How does a protein grip a surface where greasy side chains sit right beside charged and polar ones? That is the problem at this site on heme oxygenase (staphylobilin-producing) 2 from Staphylococcus aureus. Its helices and strands mix aromatic rings with arginines, lysines and asparagines, and a binder has to cover the former without leaving the latter short of water or bonding partners.

The binder here is a nanobody. Every structure and every verdict on binding below comes from computation, with no experiment behind it.

Target sequence: MFMAENRLQLQKGSAEETIERFYNRQGIETIEGFQQMFVTKTLNTEDTDEVKILTIWESEDSFNNWLNSDVFKEAHKNVRLKSDDDGQQSPILSNKVFKYDIGYHYQK

Starting nanobody: QLQLVESGGGLVQAGGSMRLSCAASGSSFAFIAGWHRQAPGKQRELVAAIFDESTIYDDSVKGRFTISRDNTKNTVYLQMNSLKVEDTAVYYCARTADFFALLAYWGQGTQVTVSS

The two are predicted to dock like this:
Amino acid sequence: MFMAENRLQLQKGSAEETIERFYNRQGIETIEGFQQMFVTKTLNTEDTDEVKILTIWESEDSFNNWLNSDVFKEAHKNVRLKSDDDGQQSPILSNKVFKYDIGYHYQK
Amino acid sequence: QLQLVESGGGLVQAGGSMRLSCAASGSSFAFIAGWHRQAPGKQRELVAAIFDESTIYDDSVKGRFTISRDNTKNTVYLQMNSLKVEDTAVYYCARTADFFALLAYWGQGTQVTVSS
Repeated sequence: MFMAENRLQLQKGSAEETIERFYNRQGIETIEGFQQMFVTKTLNTEDTDEVKILTIWESEDSFNNWLNSDVFKEAHKNVRLKSDDDGQQSPILSNKVFKYDIGYHYQK
Repeated sequence: QLQLVESGGGLVQAGGSMRLSCAASGSSFAFIAGWHRQAPGKQRELVAAIFDESTIYDDSVKGRFTISRDNTKNTVYLQMNSLKVEDTAVYYCARTADFFALLAYWGQGTQVTVSS
């Protein structure tokens, strides 16, 4: 199993609004090998907020198939509607992407 | 704060070539970089994107346009060959911070005009 993490450093106070933008999965659940998605706010941060978008897959190949899919391309077309507000400052200060080989997974 | 500046647009004859550049300053995150375009009276649409070792092209430009990047200059390029009148649009570069392209930065755009 494979996990991808998109770790966002955000302006303090913006985590909850940012998380709400991810409530629509934009068709990721239709991709063969997609398993789970979490969007988390890190607790007890001081000067910035931190949000992590975590996706779990059968394999890294399944994740790469998503990135090359029409589903992914269509989601990128839709970003225009959310960013038409040119006067708003983005809350994102930085991001990092991490890839994980999941060594153990148990679900009760 | 990430800032994006497009350059390289202008007027070109049909069948010609043009190279657009997008320089980023401020923040150096190279998650997904892309080019979008907006023709008169139309919605802004994806042209090409580059992420890690993968590239994505709209079907209308596949085989004619090439996206590439130079991480040492924090710059993304769009090489446009065999240009058609229907490629006439304002071209915007974008950087997205998330896999869902919900959190995007945009440049101010550069006009590309293809004459017959």

Residues are numbered sequentially along each chain, not by an antibody scheme. Of the nanobody's binding loops, CDR1 starts out against a target strand and helix, CDR2 lies mainly along helices, and CDR3 reaches both kinds of surface. A script chooses the substitutions. Each variant is built on and compared with the reference, the best design so far, and its substitutions are kept only if it becomes the new reference.

What happens with Phe51Leu, Phe99Val and Tyr105Asn together? The variant ranks lower. In the reference, CDR2's Phe51 rests on target Leu67, while in CDR3, Phe99 sits among target Phe63, Trp66 and Val97, and Tyr105 hydrogen-bonds to target Ser90. The variant has no reliable modelled pose. Losing so much aromatic surface is a plausible cause, but no one substitution can be blamed.

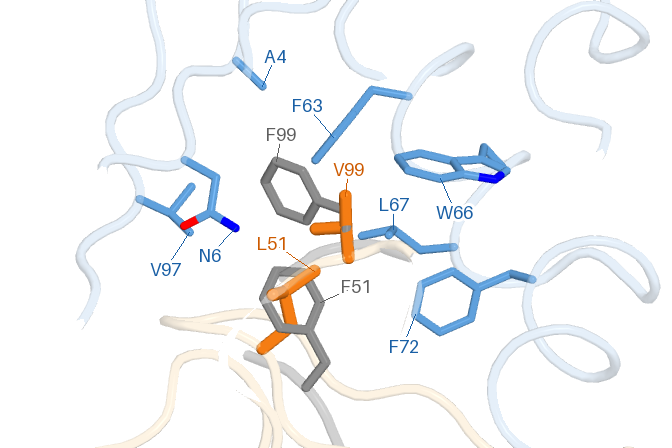
Phe99Val and Phe51Leu, with old side chains gray, new ones orange, and target residues including Phe63, Trp66 and Leu67 blue. In every panel, a dashed line is a polar contact in that particular model; the text goes by what most predictions agree on, which may be fewer bonds.

Do Phe29Ile and Phe31Ala in CDR1 make a difference? The ranking is essentially unchanged, and the reference stays. Ile29 keeps the old ring's contact with target Asn95 but loses Ser94. Phe31 only grazed target Asn95, and Ala31 has no lasting contact, suggesting that these rings contribute little at this stage.

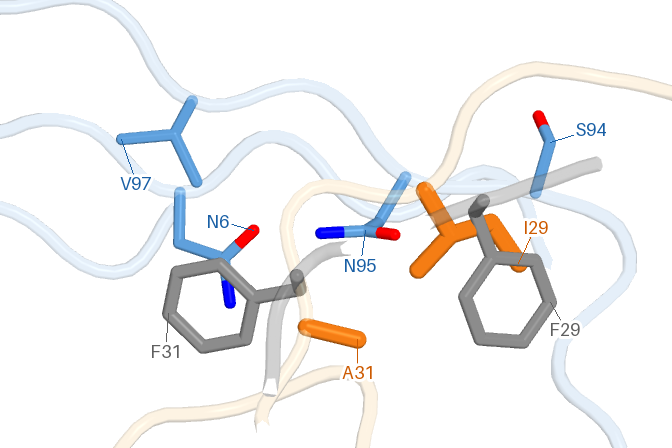
Phe29Ile and Phe31Ala with target Asn6, Ser94, Asn95 and Val97.

How about Ser54Asn in CDR2 with Ala101Gly in CDR3? The predicted effect is positive, and both enter the reference. Ala101 leaned on target His76 and Val79, whereas Gly101 makes a backbone hydrogen bond to that histidine. Next door, the backbone of binder Phe100 gains a bond to target Gln26. Glycine's flexibility may let the loop settle, though Asn54 could contribute even without a stable contact.

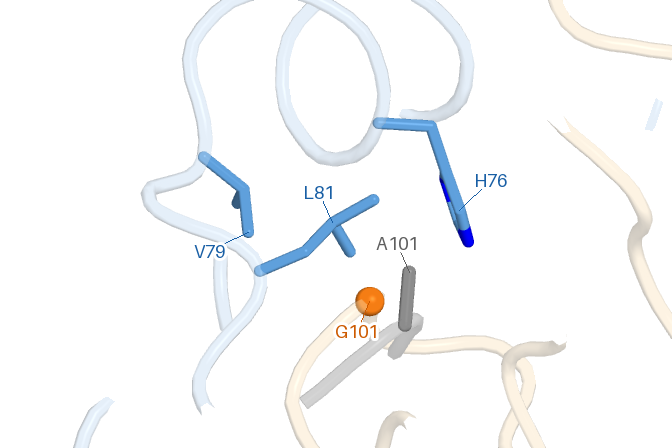
Ala101Gly with target His76, Val79 and Leu81.

What do Asp52Thr and Phe100Arg do? They are predicted to weaken binding severely, and no trustworthy pose emerges. CDR2's Asp52 has no persistent contact in the reference, but Phe100 nestles among target Phe22, Ile28, Met37, Ile53 and Trp66. Placing a charge in such an oily pocket is probably costly, although the threonine is not tested separately.

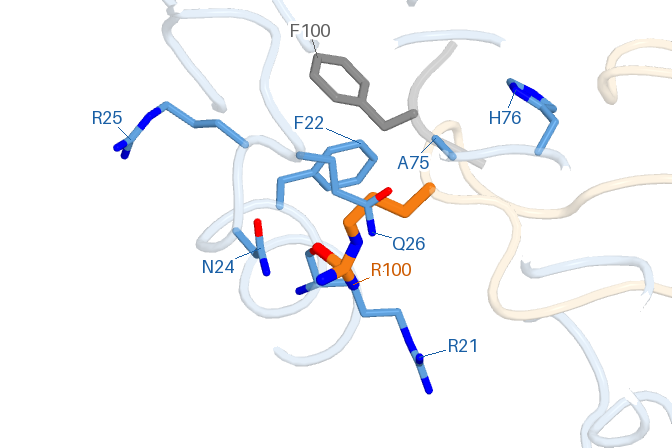
Phe100Arg with target residues including Arg21, Phe22, Arg25 and Gln26.

Where do Ile56Asn in CDR2 and Leu102Arg in CDR3 leave the design? It ranks lower. Asn56 retains the contact with target Lys73 and adds a hydrogen bond to the Leu67 backbone. Arg102 hydrogen-bonds to target Gln26, which leucine simply lay against, while binder Phe100 loses its hold on that glutamine. New polar bonds may fail to repay the cost of stripping water from their partners.

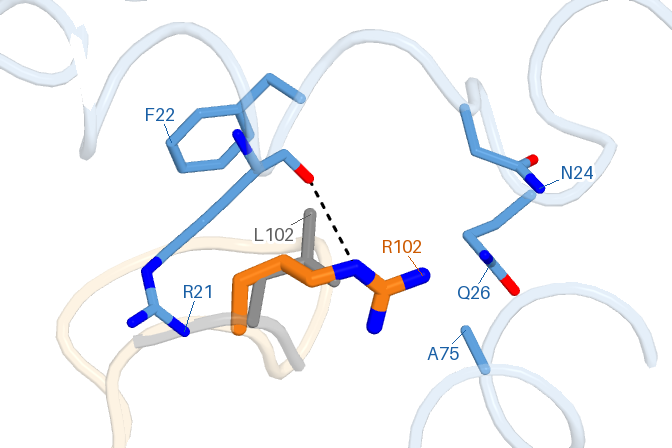
Leu102Arg with target residues including Arg21, Phe22 and Gln26.

What comes of Phe29Val with Ala104Asp? The predicted effect is negative. Val29 touches target Leu93 in place of Ile92 and Ser94. In CDR3, where alanine only brushed target Ser83, Asp104 hydrogen-bonds to target His76 and lies against Val79. Binder Phe100 loses its bond to target Gln26, and binder Leu103 leaves target Arg21, losses that may outweigh the gains.

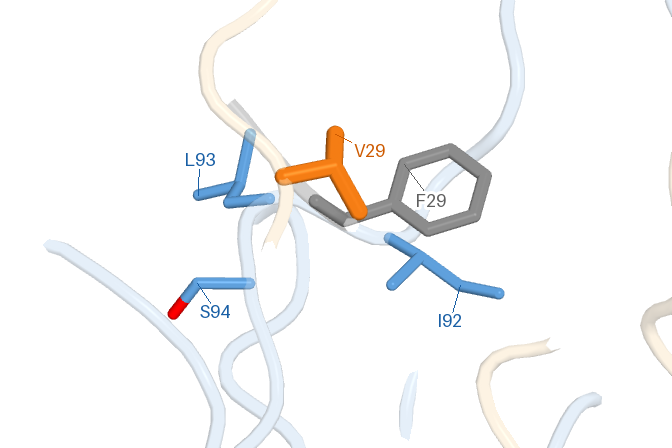
Phe29Val with target Ile92, Leu93 and Ser94, the old binder overlaid on the new pose.

How does CDR3 respond to Ala97His and Phe99Gln? This pair is predicted to weaken binding. His97 keeps alanine's contacts and adds a hydrogen bond to target Asn95. Gln99 bonds to target Asn6 and still meets Trp66, but gives up the ring's packing against target Phe63, Leu67, Phe72 and Val97. An amide is probably a poor replacement in so nonpolar a patch.

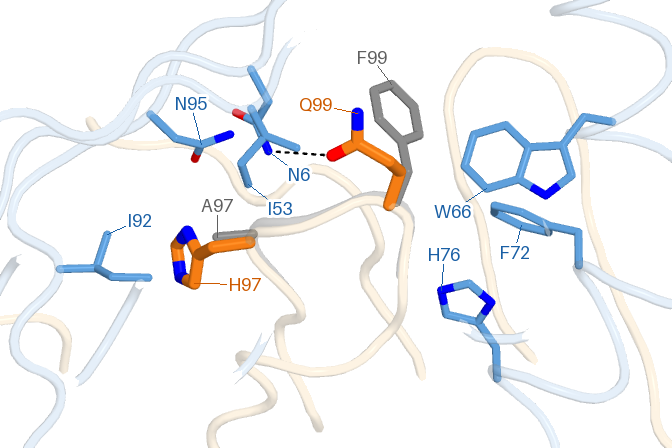
Phe99Gln and Ala97His with target residues including Asn6, Trp66, Phe72 and Asn95.

What if Phe29Ile comes paired with Ala30Asn? The variant ranks higher and becomes the reference. Ile29 gives up phenylalanine's contacts with target Ile92 and Ser94, and binder position 30 has no consistent partner before or after. The contacts do not explain this gain.

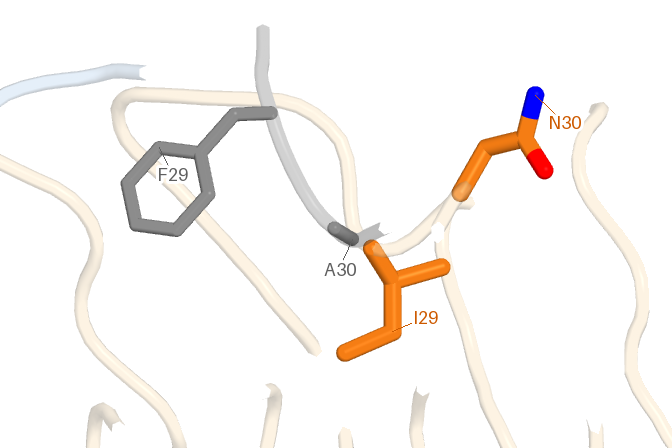
Phe29Ile and Ala30Asn, the old binder overlaid on the new pose, with no target residue near enough to draw.

What is the effect of Ser28Asp, Asp52Glu and Leu103Tyr, one in each loop? The set is predicted to strengthen binding and is carried forward. Tyr103 keeps leucine's contacts with target Thr18, Arg21, Phe22 and Ile92 and extends to Ser90 and Pro91. Glu52 forms a salt bridge with target Lys99 that the shorter aspartate lacked in the reference, while Asp28 merely skims the target. Extra reach at 52 and 103 may help, but the credit cannot be divided.

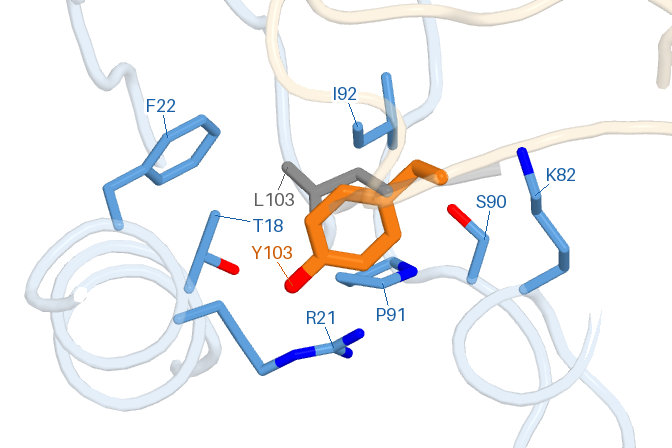
Leu103Tyr with target residues including Arg21, Phe22, Ser90 and Pro91.

How does Ala104Asp fare alongside Ile32Val? The predicted effect is positive, so both join the reference. CDR1's Val32 touches target Phe72 just as isoleucine did. Asp104, replacing an unengaged alanine, forms a salt bridge with target Arg21 and a hydrogen bond to Ser90, and binder Asp98 also pairs with that arginine. The earlier Asp104 faced target His76 instead, so its value may depend on the surrounding sequence.

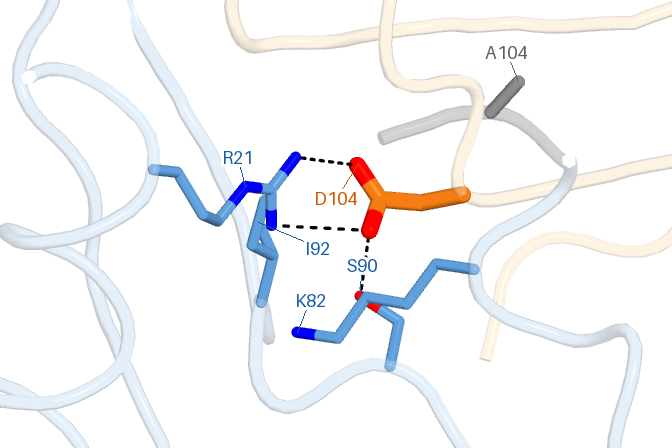
Ala104Asp with target Arg21, Lys82, Ser90 and Ile92.

What happens when Asn54Ser and Asp104Ala restore the starting residues at these positions? The design ranks lower. By now Asn54 hydrogen-bonds to target Asn64 and Asn68 and rests on Leu67, whereas serine keeps only the Asn68 bond. Ala104 loses the links to target Arg21 and Ser90. Either loss could account for the drop.

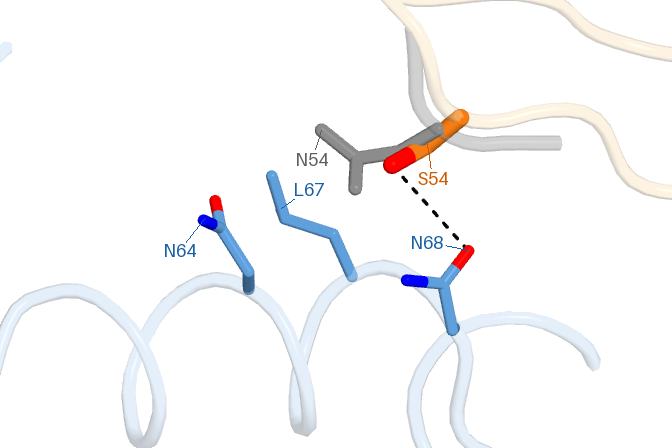
Asn54Ser with target Asn64, Leu67 and Asn68.

Do Phe31Gly and Tyr57Glu shift the ranking? The predicted effect is probably negative, and neither is kept. Binder position 31 still just grazes target Asn95, and position 57 keeps its backbone bond to target Lys73. Binder Asn30 loses packing it has acquired against target Asn95 and Lys96, so any cost may be indirect, perhaps through a looser CDR1.

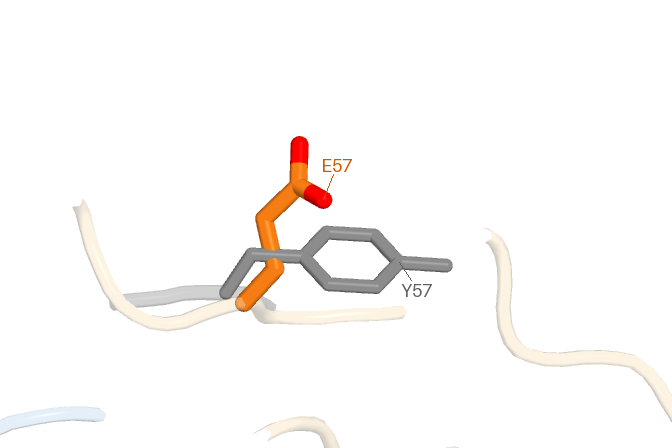
Tyr57Glu, with no target residue within drawing distance.

And Asn30Asp with Phe100Leu? This variant probably ranks lower, leaving the reference in place. Asp30 keeps a backbone bond to target Asn95 but loses asparagine's other contacts along the strand through Val97. Leu100 retains most of the ring's partners but no longer reaches target Trp66. The whole pose also moves, which makes the cause hard to locate.

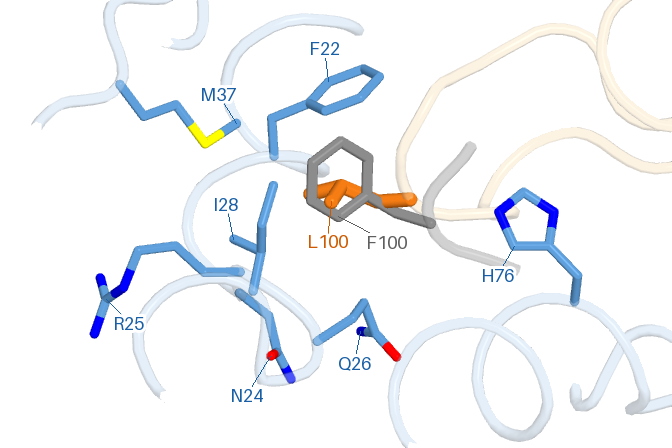
Phe100Leu with target residues including Phe22, Ile28 and Met37.

What follows from Tyr57Gly and Phe100Tyr? The variant ranks far lower. Gly57 loses the backbone bond to target Lys73. Tyr100 still meets target Phe22, Gln26 and Met37, but no longer Arg25, Ile28 or Trp66. The pocket may accommodate a hydroxyl poorly, and glycine may also unsettle CDR2.

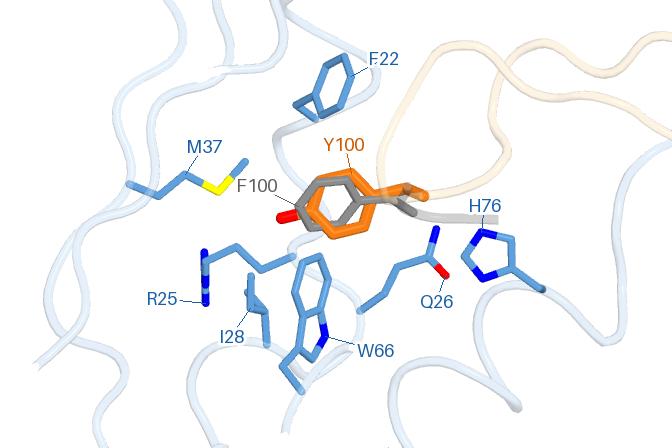
Phe100Tyr with target residues including Phe22, Ile28, Met37 and Trp66.

How do Ile56Thr and Thr96Leu play out? The predicted effect is strongly negative. Ile56 lay across target Asn68, Phe72 and Lys73, whereas threonine offers only a hydrogen bond to the lysine. In CDR3, Leu96 presses on target His76, which Thr96 hardly reached, and the binder changes position. Lost nonpolar packing, added bulk or both could be responsible.

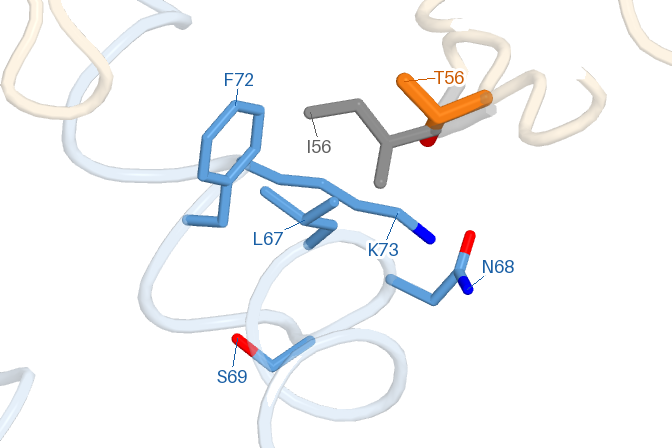
Ile56Thr with target residues including Asn68, Phe72 and Lys73.

What about Asn30Tyr with Asp104Asn? The variant ranks slightly higher and becomes the reference. Tyr30 keeps the packing along target Asn95, Lys96 and Val97, though not the hydrogen bond to the Val97 backbone. Asn104 has no stable contact, and the salt bridges to target Arg21 disappear. In possible compensation, binder Tyr103 hydrogen-bonds to that arginine and binder Ala97 gains a backbone bond to target Asn95.

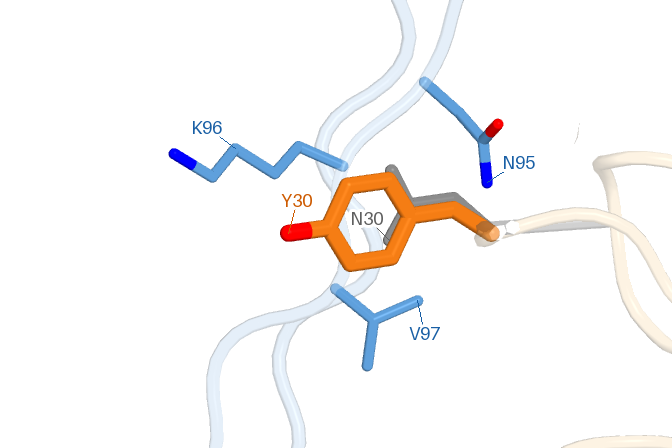
Asn30Tyr with target Asn95, Lys96 and Val97.

This variant is the best overall, ranking far above the start with a confidently predicted interface. Relative to the starting nanobody, it carries Ser28Asp, Phe29Ile, Ala30Tyr, Ile32Val, Asp52Glu, Ser54Asn, Ala101Gly, Leu103Tyr and Ala104Asn.

Final nanobody: QLQLVESGGGLVQAGGSMRLSCAASGSDIYFVAGWHRQAPGKQRELVAAIFEENTIYDDSVKGRFTISRDNTKNTVYLQMNSLKVEDTAVYYCARTADFFGLYNYWGQGTQVTVSS

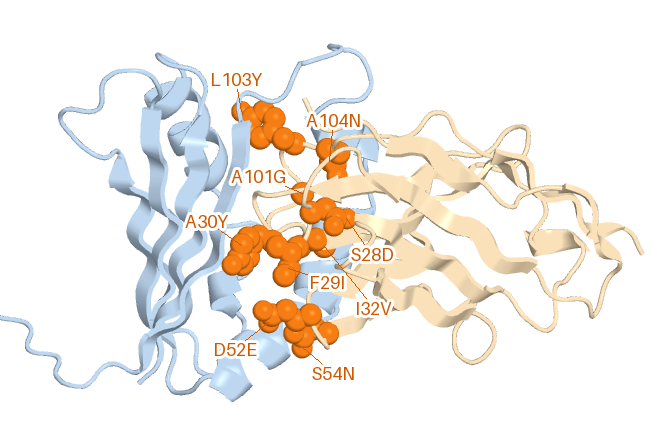
The final complex, with the target pale blue, the binder pale orange and side chains that differ from the start as orange spheres.

So what does this target want? Because substitutions always come in groups, each preference is an inference. Above all, the predictions favor a nonpolar, aromatic core in CDR3, with Phe99 against target Leu67, Phe72 and Val97, and Phe100 in the pocket lined by target Phe22, Ile28, Met37 and Trp66. They also favor a flexible Gly101, a Tyr103 spanning target Arg21 and the loop around Pro91, and a hydrophobic Ile56 beside target Phe72.

Around that core, the higher-ranking designs offer polar partners with enough reach: Glu52 for target Lys99, and Asn54 for target Asn64 and Asn68. Tyrosine or asparagine at binder position 30 can cover the strand from target Asn95 to Val97, while a charge at binder position 104 appears optional.

The predictions disfavor variants that shrink Phe99, make Ile56 polar, strip the ring from Tyr57, or give position 100 a charge or hydroxyl, and probably even a leucine. In these models, new hydrogen bonds tend not to make up for lost packing in the core.